# Designing a minibinder against a YdhG-like domain-containing protein

The binder covers a mixed surface on this YdhG-like domain-containing protein: aromatic and hydrophobic side chains from helices, strands and loops, bordered by lysines and an arginine. The 63-residue minibinder lays its first helix across this patch, while its loops and later helices reach the edges.

Target sequence: MAHKTIKSYLASLSAERLEMVEAIRAVIAKNIGPQFEEGMQYGMPAWYLPHSEYEHGYHCDPKQPLPFASVASQKSHVGIYLFCIYCAPEEQERFVAEWKKTGCRLDMGKSCIRVKSFDQVPLPVIGRAIKRATAKKFVKAYEAVIPDAVKKKRAAKAKP

Starting binder: DKLIRYFILSIFPILFFLRDNFGDDYDDYDFDKIEKVLKSPSFKKKFSDIYDEFYKAFQELKK

Backbone model:
Amino acid sequence: MAHKTIKSYLASLSAERLEMVEAIRAVIAKNIGPQFEEGMQYGMPAWYLPHSEYEHGYHCDPKQPLPFASVASQKSHVGIYLFCIYCAPEEQERFVAEWKKTGCRLDMGKSCIRVKSFDQVPLPVIGRAIKRATAKKFVKAYEAVIPDAVKKKRAAKAKP
Amino acid sequence: DKLIRYFILSIFPILFFLRDNFGDDYDDYDFDKIEKVLKSPSFKKKFSDIYDEFYKAFQELKK
């Protein structure tokens, strides 16, 4: 069942998964820039740049606003999706180094970070990474990754 | 590296199709299932404008 609101999504979680998801949501919300909005995106609690802040939206699904971060309870873990880290190699290196310094396990897949227990989530590392990723910095890094061919097709569709 | 990051930044529609077609949450790429999604008529139709770049990026990731 697809949840239309974050409240409905949270109500569906076990007590353990709710505790993890809410802690991660709280640290992101505390540190995220004011241009970002929170809502449901692709069935997950997410933060994104609304079209008023980034008119193009998401390159592969332009009706959707540009995703920035998501947190979701998945079958085997809680998944944390941080676009702000994955589009910036130097930021990704810094994030990994800071996480490892805490001694917490880092289980980082190609698209997300997987966490299985609350005590292995270094919330300050996440918070600092979110705070460093201002809207302007994120958009610049994101635009640098998108192929020119994709940008050209996007621009052609936007023109009357 | 840039092409792989492009694929990663395009992941959410792919994950949504994976869940819709297979009922699974995937973040470490079951390449067989991902390829099945990418080759499906519904995915090709929905993303026809950028499909070539998606598939190119996926092929690079598989290496």

All structures and binding outcomes here are computed, not measured. Each candidate makes changes to the baseline, the best binder so far.

## Helix 1 and the edges of the interface

Candidate 1. If D25V+D28A+E53K is adopted, is it worth keeping?

Result: No, predicted binding declines. Binder loop residue Asp28 gives up its salt bridge with target Arg114, and Lys53 in helix 4 loses the glutamate's contacts with target Ala149 and Val150. Val25 settles against target Gln74. Removing acids beside a basic rim is a plausible cause, though no change is tested alone.

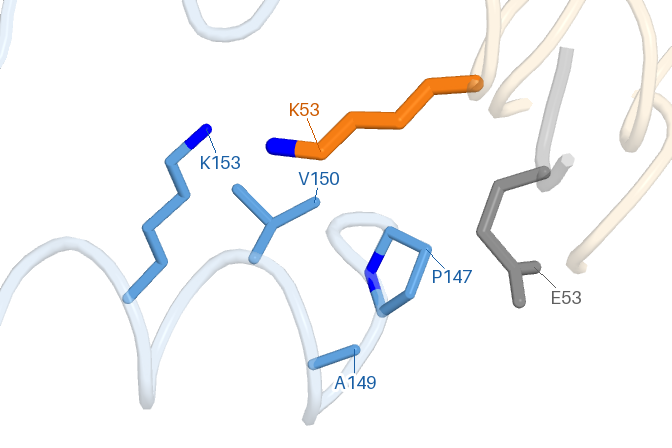
E53K near target Ala149, Val150 and Lys153, with the old side chain gray, the new one orange and target residues blue. The close-ups each come from a single predicted structure, whose polar contacts are dashed; the text follows the consensus of the predictions, so the two can differ.

Candidate 2. Is the binder worse than the baseline after Y6F+Y29R?

Result: No, it is predicted to bind better, and it becomes the baseline. In helix 1, Phe6 keeps the tyrosine's contacts with target His59, Ile146, Pro147 and Val150, a largely nonpolar site that may have no use for a hydroxyl. Position 29 shifts from target Lys110 to Arg114, despite the like charge. Nearby binder residues Asp24, Tyr26 and Asp28 gain hydrogen bonds to the target, so the benefit could come from either region.

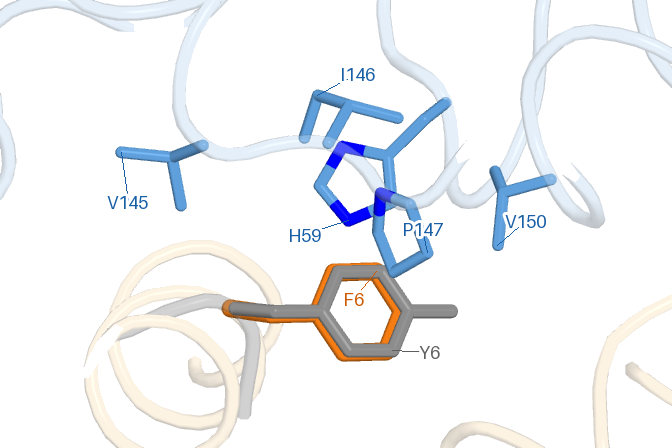
Y6F among target His59, Ile146, Pro147 and Val150.

Candidate 3. Does L9F+L15S+I50W leave binding better or worse?

Result: Worse, by prediction. Phe9 occupies the leucine's hydrophobic site but trades target Cys87 for Tyr86. Ser15 replaces nonpolar contact with target Tyr81 by a hydrogen bond, and Trp50 bonds to the backbone of target Cys60. Binder Arg5 and Phe6 both lose contacts, suggesting that helix 1 sits less snugly.

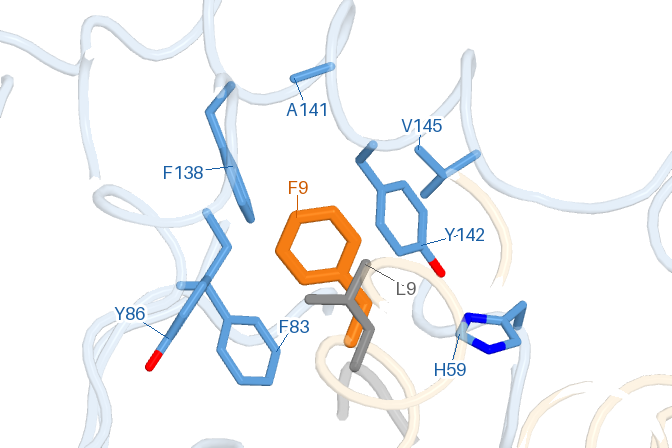
L9F among target Phe83, Tyr86, Tyr142 and Val145.

## The middle of helix 1 and the acidic loop

Candidate 4. With P13F+D28G swapped in, does the binder hold the target any differently?

Result: Yes, its modelled hold is far weaker. Binder Pro13 nestles against target Tyr42, Tyr58 and Cys60, whereas the bulkier phenylalanine loses Tyr58 and reaches Asp61. Gly28 forfeits the aspartate's salt bridge to target Arg114 and its hydrogen bonds to the loop from Lys110 to Cys112. Either loss could be costly.

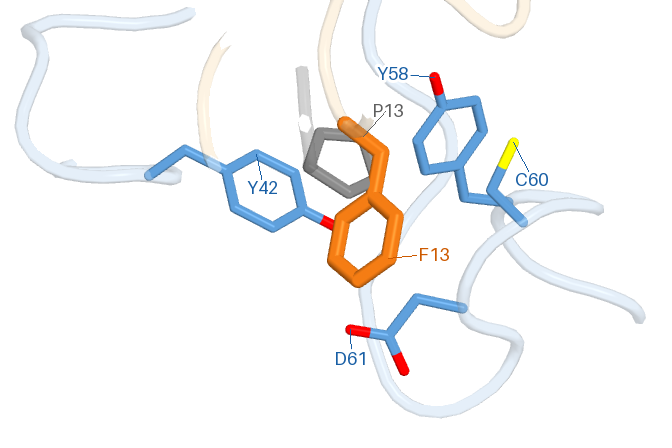
P13F beside target Tyr42, Tyr58, Cys60 and Asp61.

Candidate 5. Would replacing the baseline with P13D+L15V+R19V improve our hit?

Result: No, this is a large predicted setback. Asp13 loses target Tyr42 and puts a charge where proline offers a nonpolar ring, which probably suits this aromatic site poorly. Val15 still meets target Tyr81. Val19 reaches target Met44 but cannot make the arginine's hydrogen bond to the Tyr42 backbone.

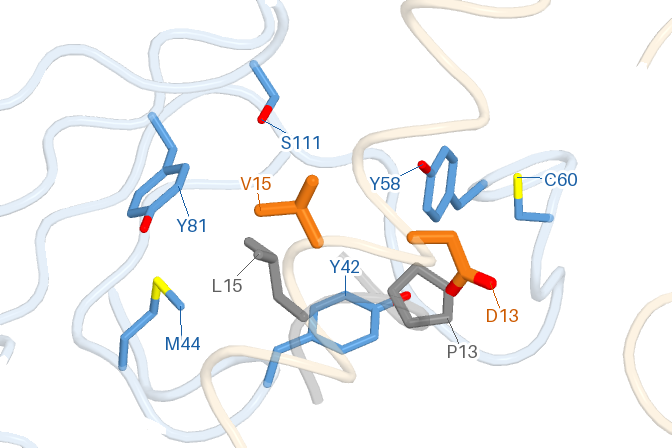
P13D+L15V with target Tyr42, Tyr58, Cys60 and Tyr81.

Candidate 6. Would F12V+D24T be worth keeping for binding?

Result: No, computed binding falls sharply. Binder Phe12 spans target Tyr42, Met44, Pro67, Ser70, Tyr81 and Phe83, of which valine retains only Tyr42 and Phe83. Thr24 comes away from target Gln74 and Lys75, losing a backbone hydrogen bond. The loop's release may matter as much as the altered fit in the helix.

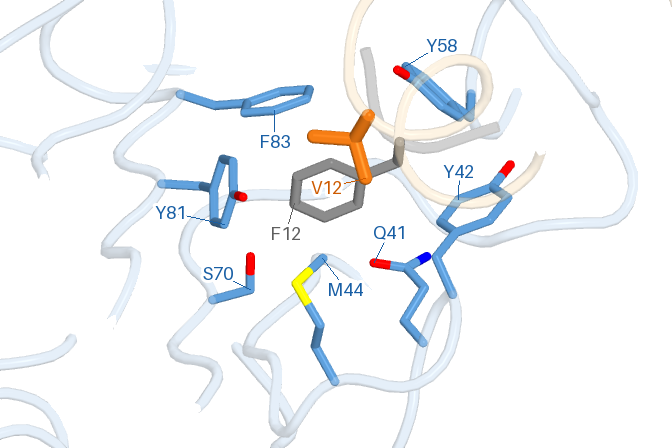
F12V near target Tyr42, Met44, Tyr81 and Phe83.

Candidate 7. Does D28R+F47Q make this a worse binder than the baseline?

Result: Yes, it is expected to bind worse. Arg28 has no lasting contact with the target, plausibly because a positive charge is unwelcome between target Lys110 and Arg114. In helix 3, Gln47 stays against target Cys60 and adds a hydrogen bond to its backbone, but the pair is still a net loss.

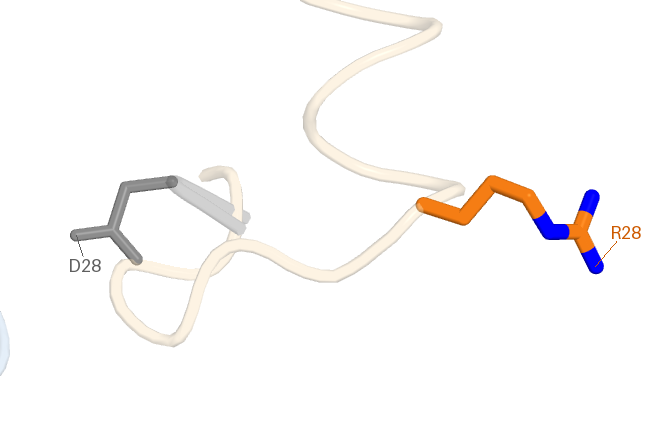
D28R, with the old binder laid onto the new pose and no target residue near enough to draw.

Candidate 8. Is binding better or worse with D27M+E53P?

Result: Worse, in the model. In this baseline, binder Asp27 pairs with target Arg114 and binder Glu53 with target Lys153. Both salt bridges disappear: Met27 makes no consistent contact, and Pro53 only grazes target Val150. Proline may also disturb helix 4.

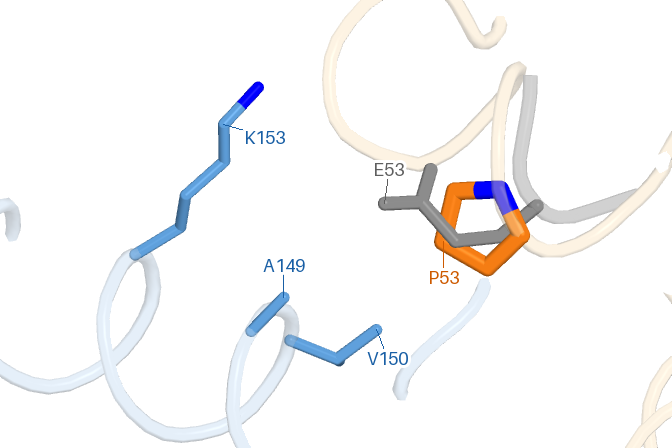
E53P beside target Ala149, Val150 and Lys153.

## Nonpolar contacts along the helices

Candidate 9. Does swapping in I8L+F16M+I50W alter the binder's hold?

Result: Not really; predicted binding is about the same, and the baseline stays. Leu8 meets target Tyr86, Lys110 and Ser111 as isoleucine does, and Met16 takes over the contact with target Tyr42. Trp50 adds target Lys153 and a hydrogen bond to the Cys60 backbone. These sites seem to tolerate other hydrophobic shapes, although opposing effects could cancel.

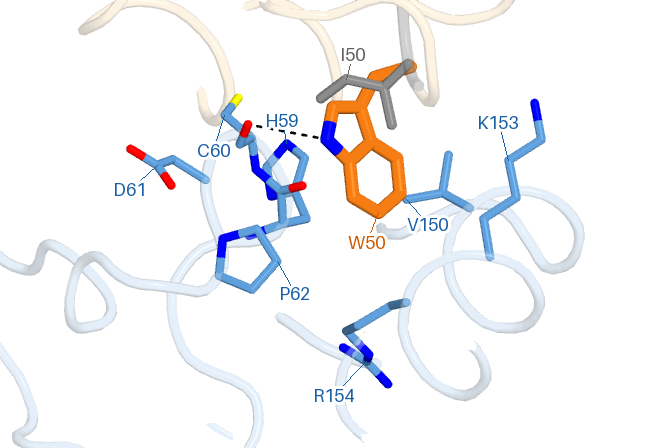
I50W among target His59, Cys60, Val150 and Lys153.

Candidate 10. Would the L9F+F12S+D25L variant improve on the baseline?

Result: No, the prediction is a setback. Phe9 again loses target Cys87, this time reaching Phe138. Ser12 touches only target Tyr42 and Tyr58, giving up Phe83 and the ring's other partners. Leu25 stays beside target Lys75 without the aspartate's salt bridge. Both candidates with Phe9 fare worse, hinting that leucine fits better, but each carries other changes.

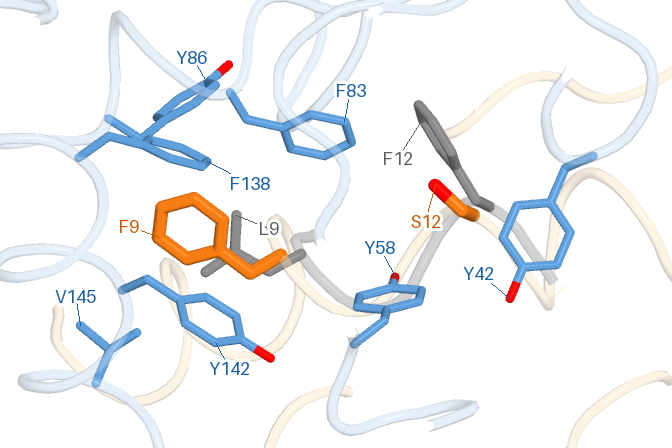
L9F+F12S with target Tyr42, Tyr58, Phe83 and Phe138.

Candidate 11. If F6W+D24N is adopted, does it earn its place?

Result: Not especially; computed binding barely changes, so it is left out. Trp6 gains a hydrogen bond to target His59 but loses Val150, perhaps an even trade. Asn24 preserves the backbone hydrogen bond with target Lys75, suggesting that this link does not need a charged side chain.

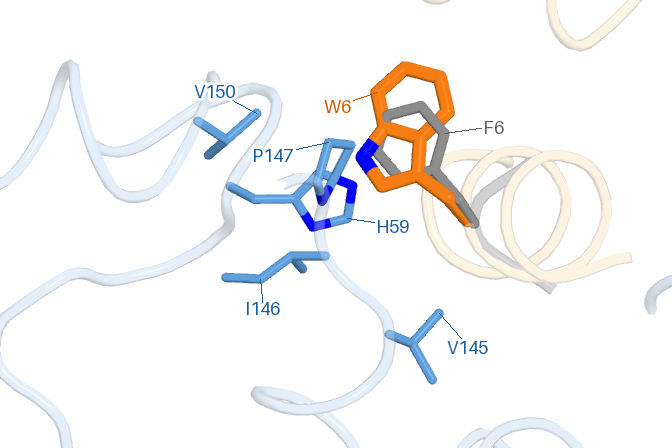
F6W beside target His59, Ile146, Pro147 and Val150.

Candidate 12. Is the binder any worse after F16Y+F47Y?

Result: No, it is predicted to bind better, and both tyrosines join the baseline. Binder Tyr16 rests against target Tyr42 and binder Tyr47 against target Cys60, just as the phenylalanines do. The added hydroxyls might suit partly exposed positions, but the contacts do not explain the gain.

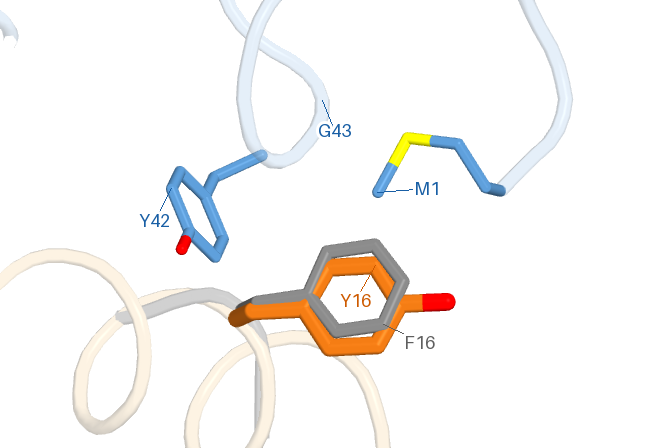
F16Y near target Tyr42 and Gly43.

Candidate 13. Does I8A+F12P+D25E leave the binder better or worse than the baseline?

Result: Better, by prediction, and all three changes carry forward. Ala8 keeps target Tyr86 and Ser111 while releasing Lys110. Pro12 covers less than phenylalanine but touches target Tyr42, Tyr58 and Phe83. Glu25 remains against target Lys75, without the salt bridge.

Bulk is evidently not essential at binder position 12. Valine there misses target Tyr58 and serine misses Phe83, whereas proline reaches both, so shape may matter more than size. The accompanying changes keep this an inference.

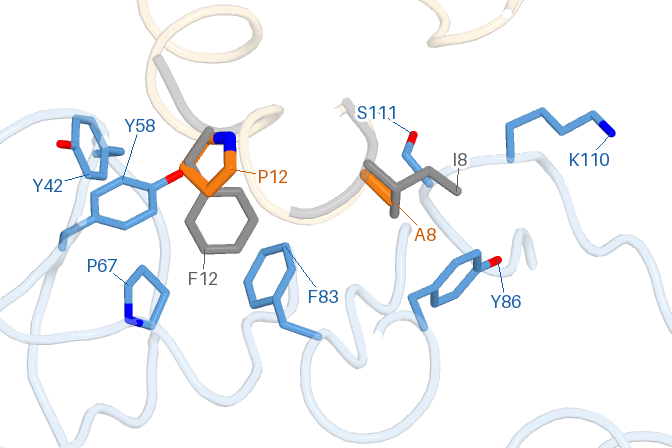
F12P+I8A with target Tyr42, Tyr58, Phe83, Tyr86 and Ser111.

## Helix 1 and the loop before helix 4

Candidate 14. With I11M+D49A+I50A swapped in, does the binder hold on any differently?

Result: Yes, its predicted grip weakens. Met11 keeps target Ser111 but loses the isoleucine's aromatic partners, Tyr81 and Phe83. Ala49 gives up the salt bridge with target Lys157 and the backbone hydrogen bond to Lys153. Ala50 retains target His59 but no longer reaches Cys60 or Val150. Both hydrophobic and charged contacts are thinned.

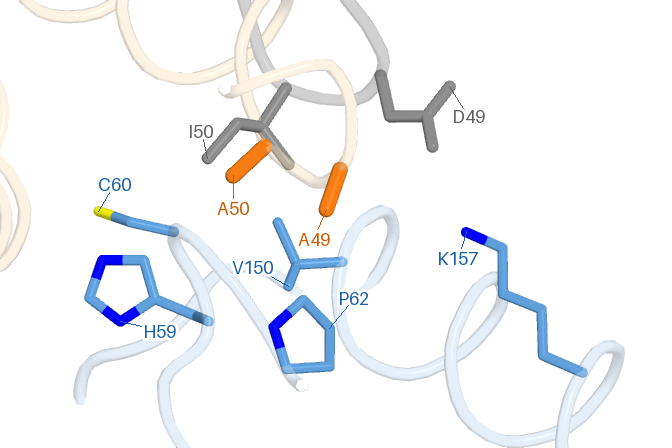
I50A+D49A near target His59, Cys60, Val150 and Lys157.

Candidate 15. Would I11M+D49A, without I50A, improve our hit over the baseline?

Result: No, it too is a modelled setback, so the decline does not require I50A. Met11 again misses target Tyr81 and Phe83, and Ala49 touches target Lys153 with neither of the aspartate's polar links. The lost branched side chain, the lost charge or both could be responsible.

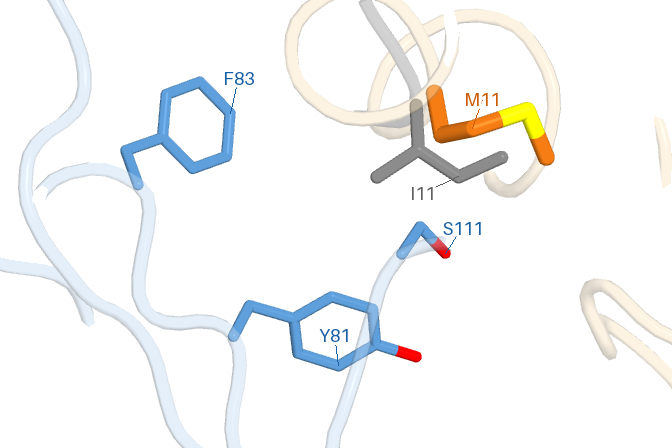
I11M beside target Tyr81, Phe83 and Ser111.

Candidate 16. Is R19K+D49E worth keeping for binding purposes?

Result: Not especially; expected binding is about equal, and the baseline stands. Glu49 preserves the salt bridge with target Lys157 and the backbone hydrogen bond to Lys153, so either acid appears to serve. Lys19 only brushes target Gly43 and drops the arginine's bond to the Tyr42 backbone, apparently at little cost.

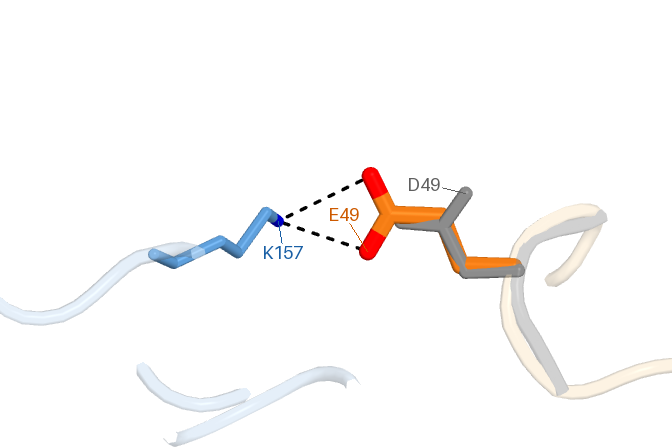
D49E beside target Lys157.

Candidate 17. Does R5L+S10I make a worse binder than the baseline?

Result: Yes, predicted binding is far worse. Binder Arg5 hydrogen-bonds to target Gln92 and the Tyr86 backbone, and binder Ser10 to target His59. Leu5 instead lies among hydrophobic target residues, including Phe83 and Ala141, while Ile10 meets Cys60. Binder Lys2 and Phe6 also lose contacts, suggesting that the original polar bonds help position helix 1.

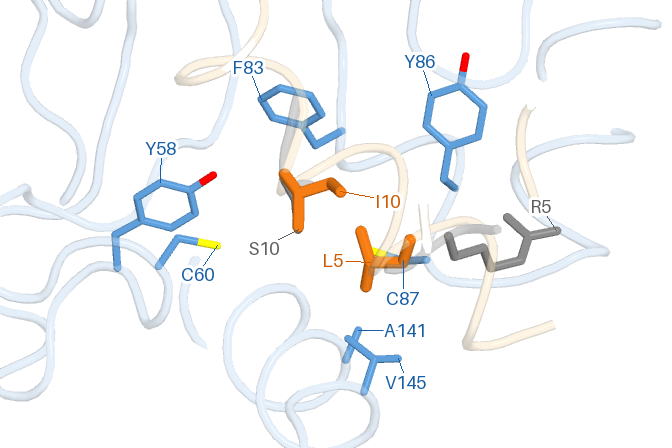
R5L+S10I with target Cys60, Phe83, Tyr86 and Ala141.

## What this target wants from a binder

The best design is candidate 13, which carries Y6F+I8A+F12P+F16Y+D25E+Y29R+F47Y. It is predicted to bind far better than the starting binder, and its interface is modelled with confidence.

Final binder: DKLIRFFALSIPPILYFLRDNFGDEYDDRDFDKIEKVLKSPSFKKKYSDIYDEFYKAFQELKK

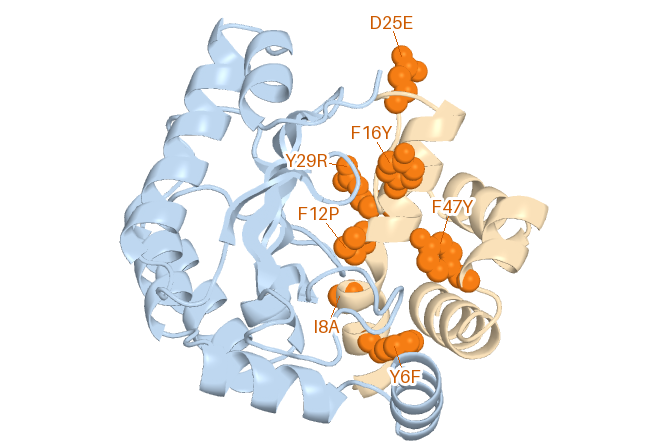
The whole final complex, with the target pale blue, the binder pale orange and side chains that differ from the start as orange spheres.

Because changes come in groups, preferences at single positions are inferred. The predictions favor a helix 1 with compact nonpolar side chains at its center: binder Leu9 against target Phe83 and Tyr142, Ile11 against Tyr81 and Phe83, and prolines at 12 and 13 against Tyr42 and Tyr58. Alanine suffices at binder position 8. Around this core they favor aromatic rings, with binder Phe6 near target Ile146 and Pro147, Tyr16 on target Tyr42, and Tyr47 on target Cys60.

They also favor polar anchors: binder Arg5 and Ser10 for hydrogen bonds, Asp28 for target Ser111 and Arg114, and an acid at 49 for target Lys157. The modelled outcomes argue against stripping or reversing the acidic charges that face the basic rim, putting a bulky ring or a charge at binder position 13, and trading the hydrogen bonds of helix 1 for more hydrophobic contact.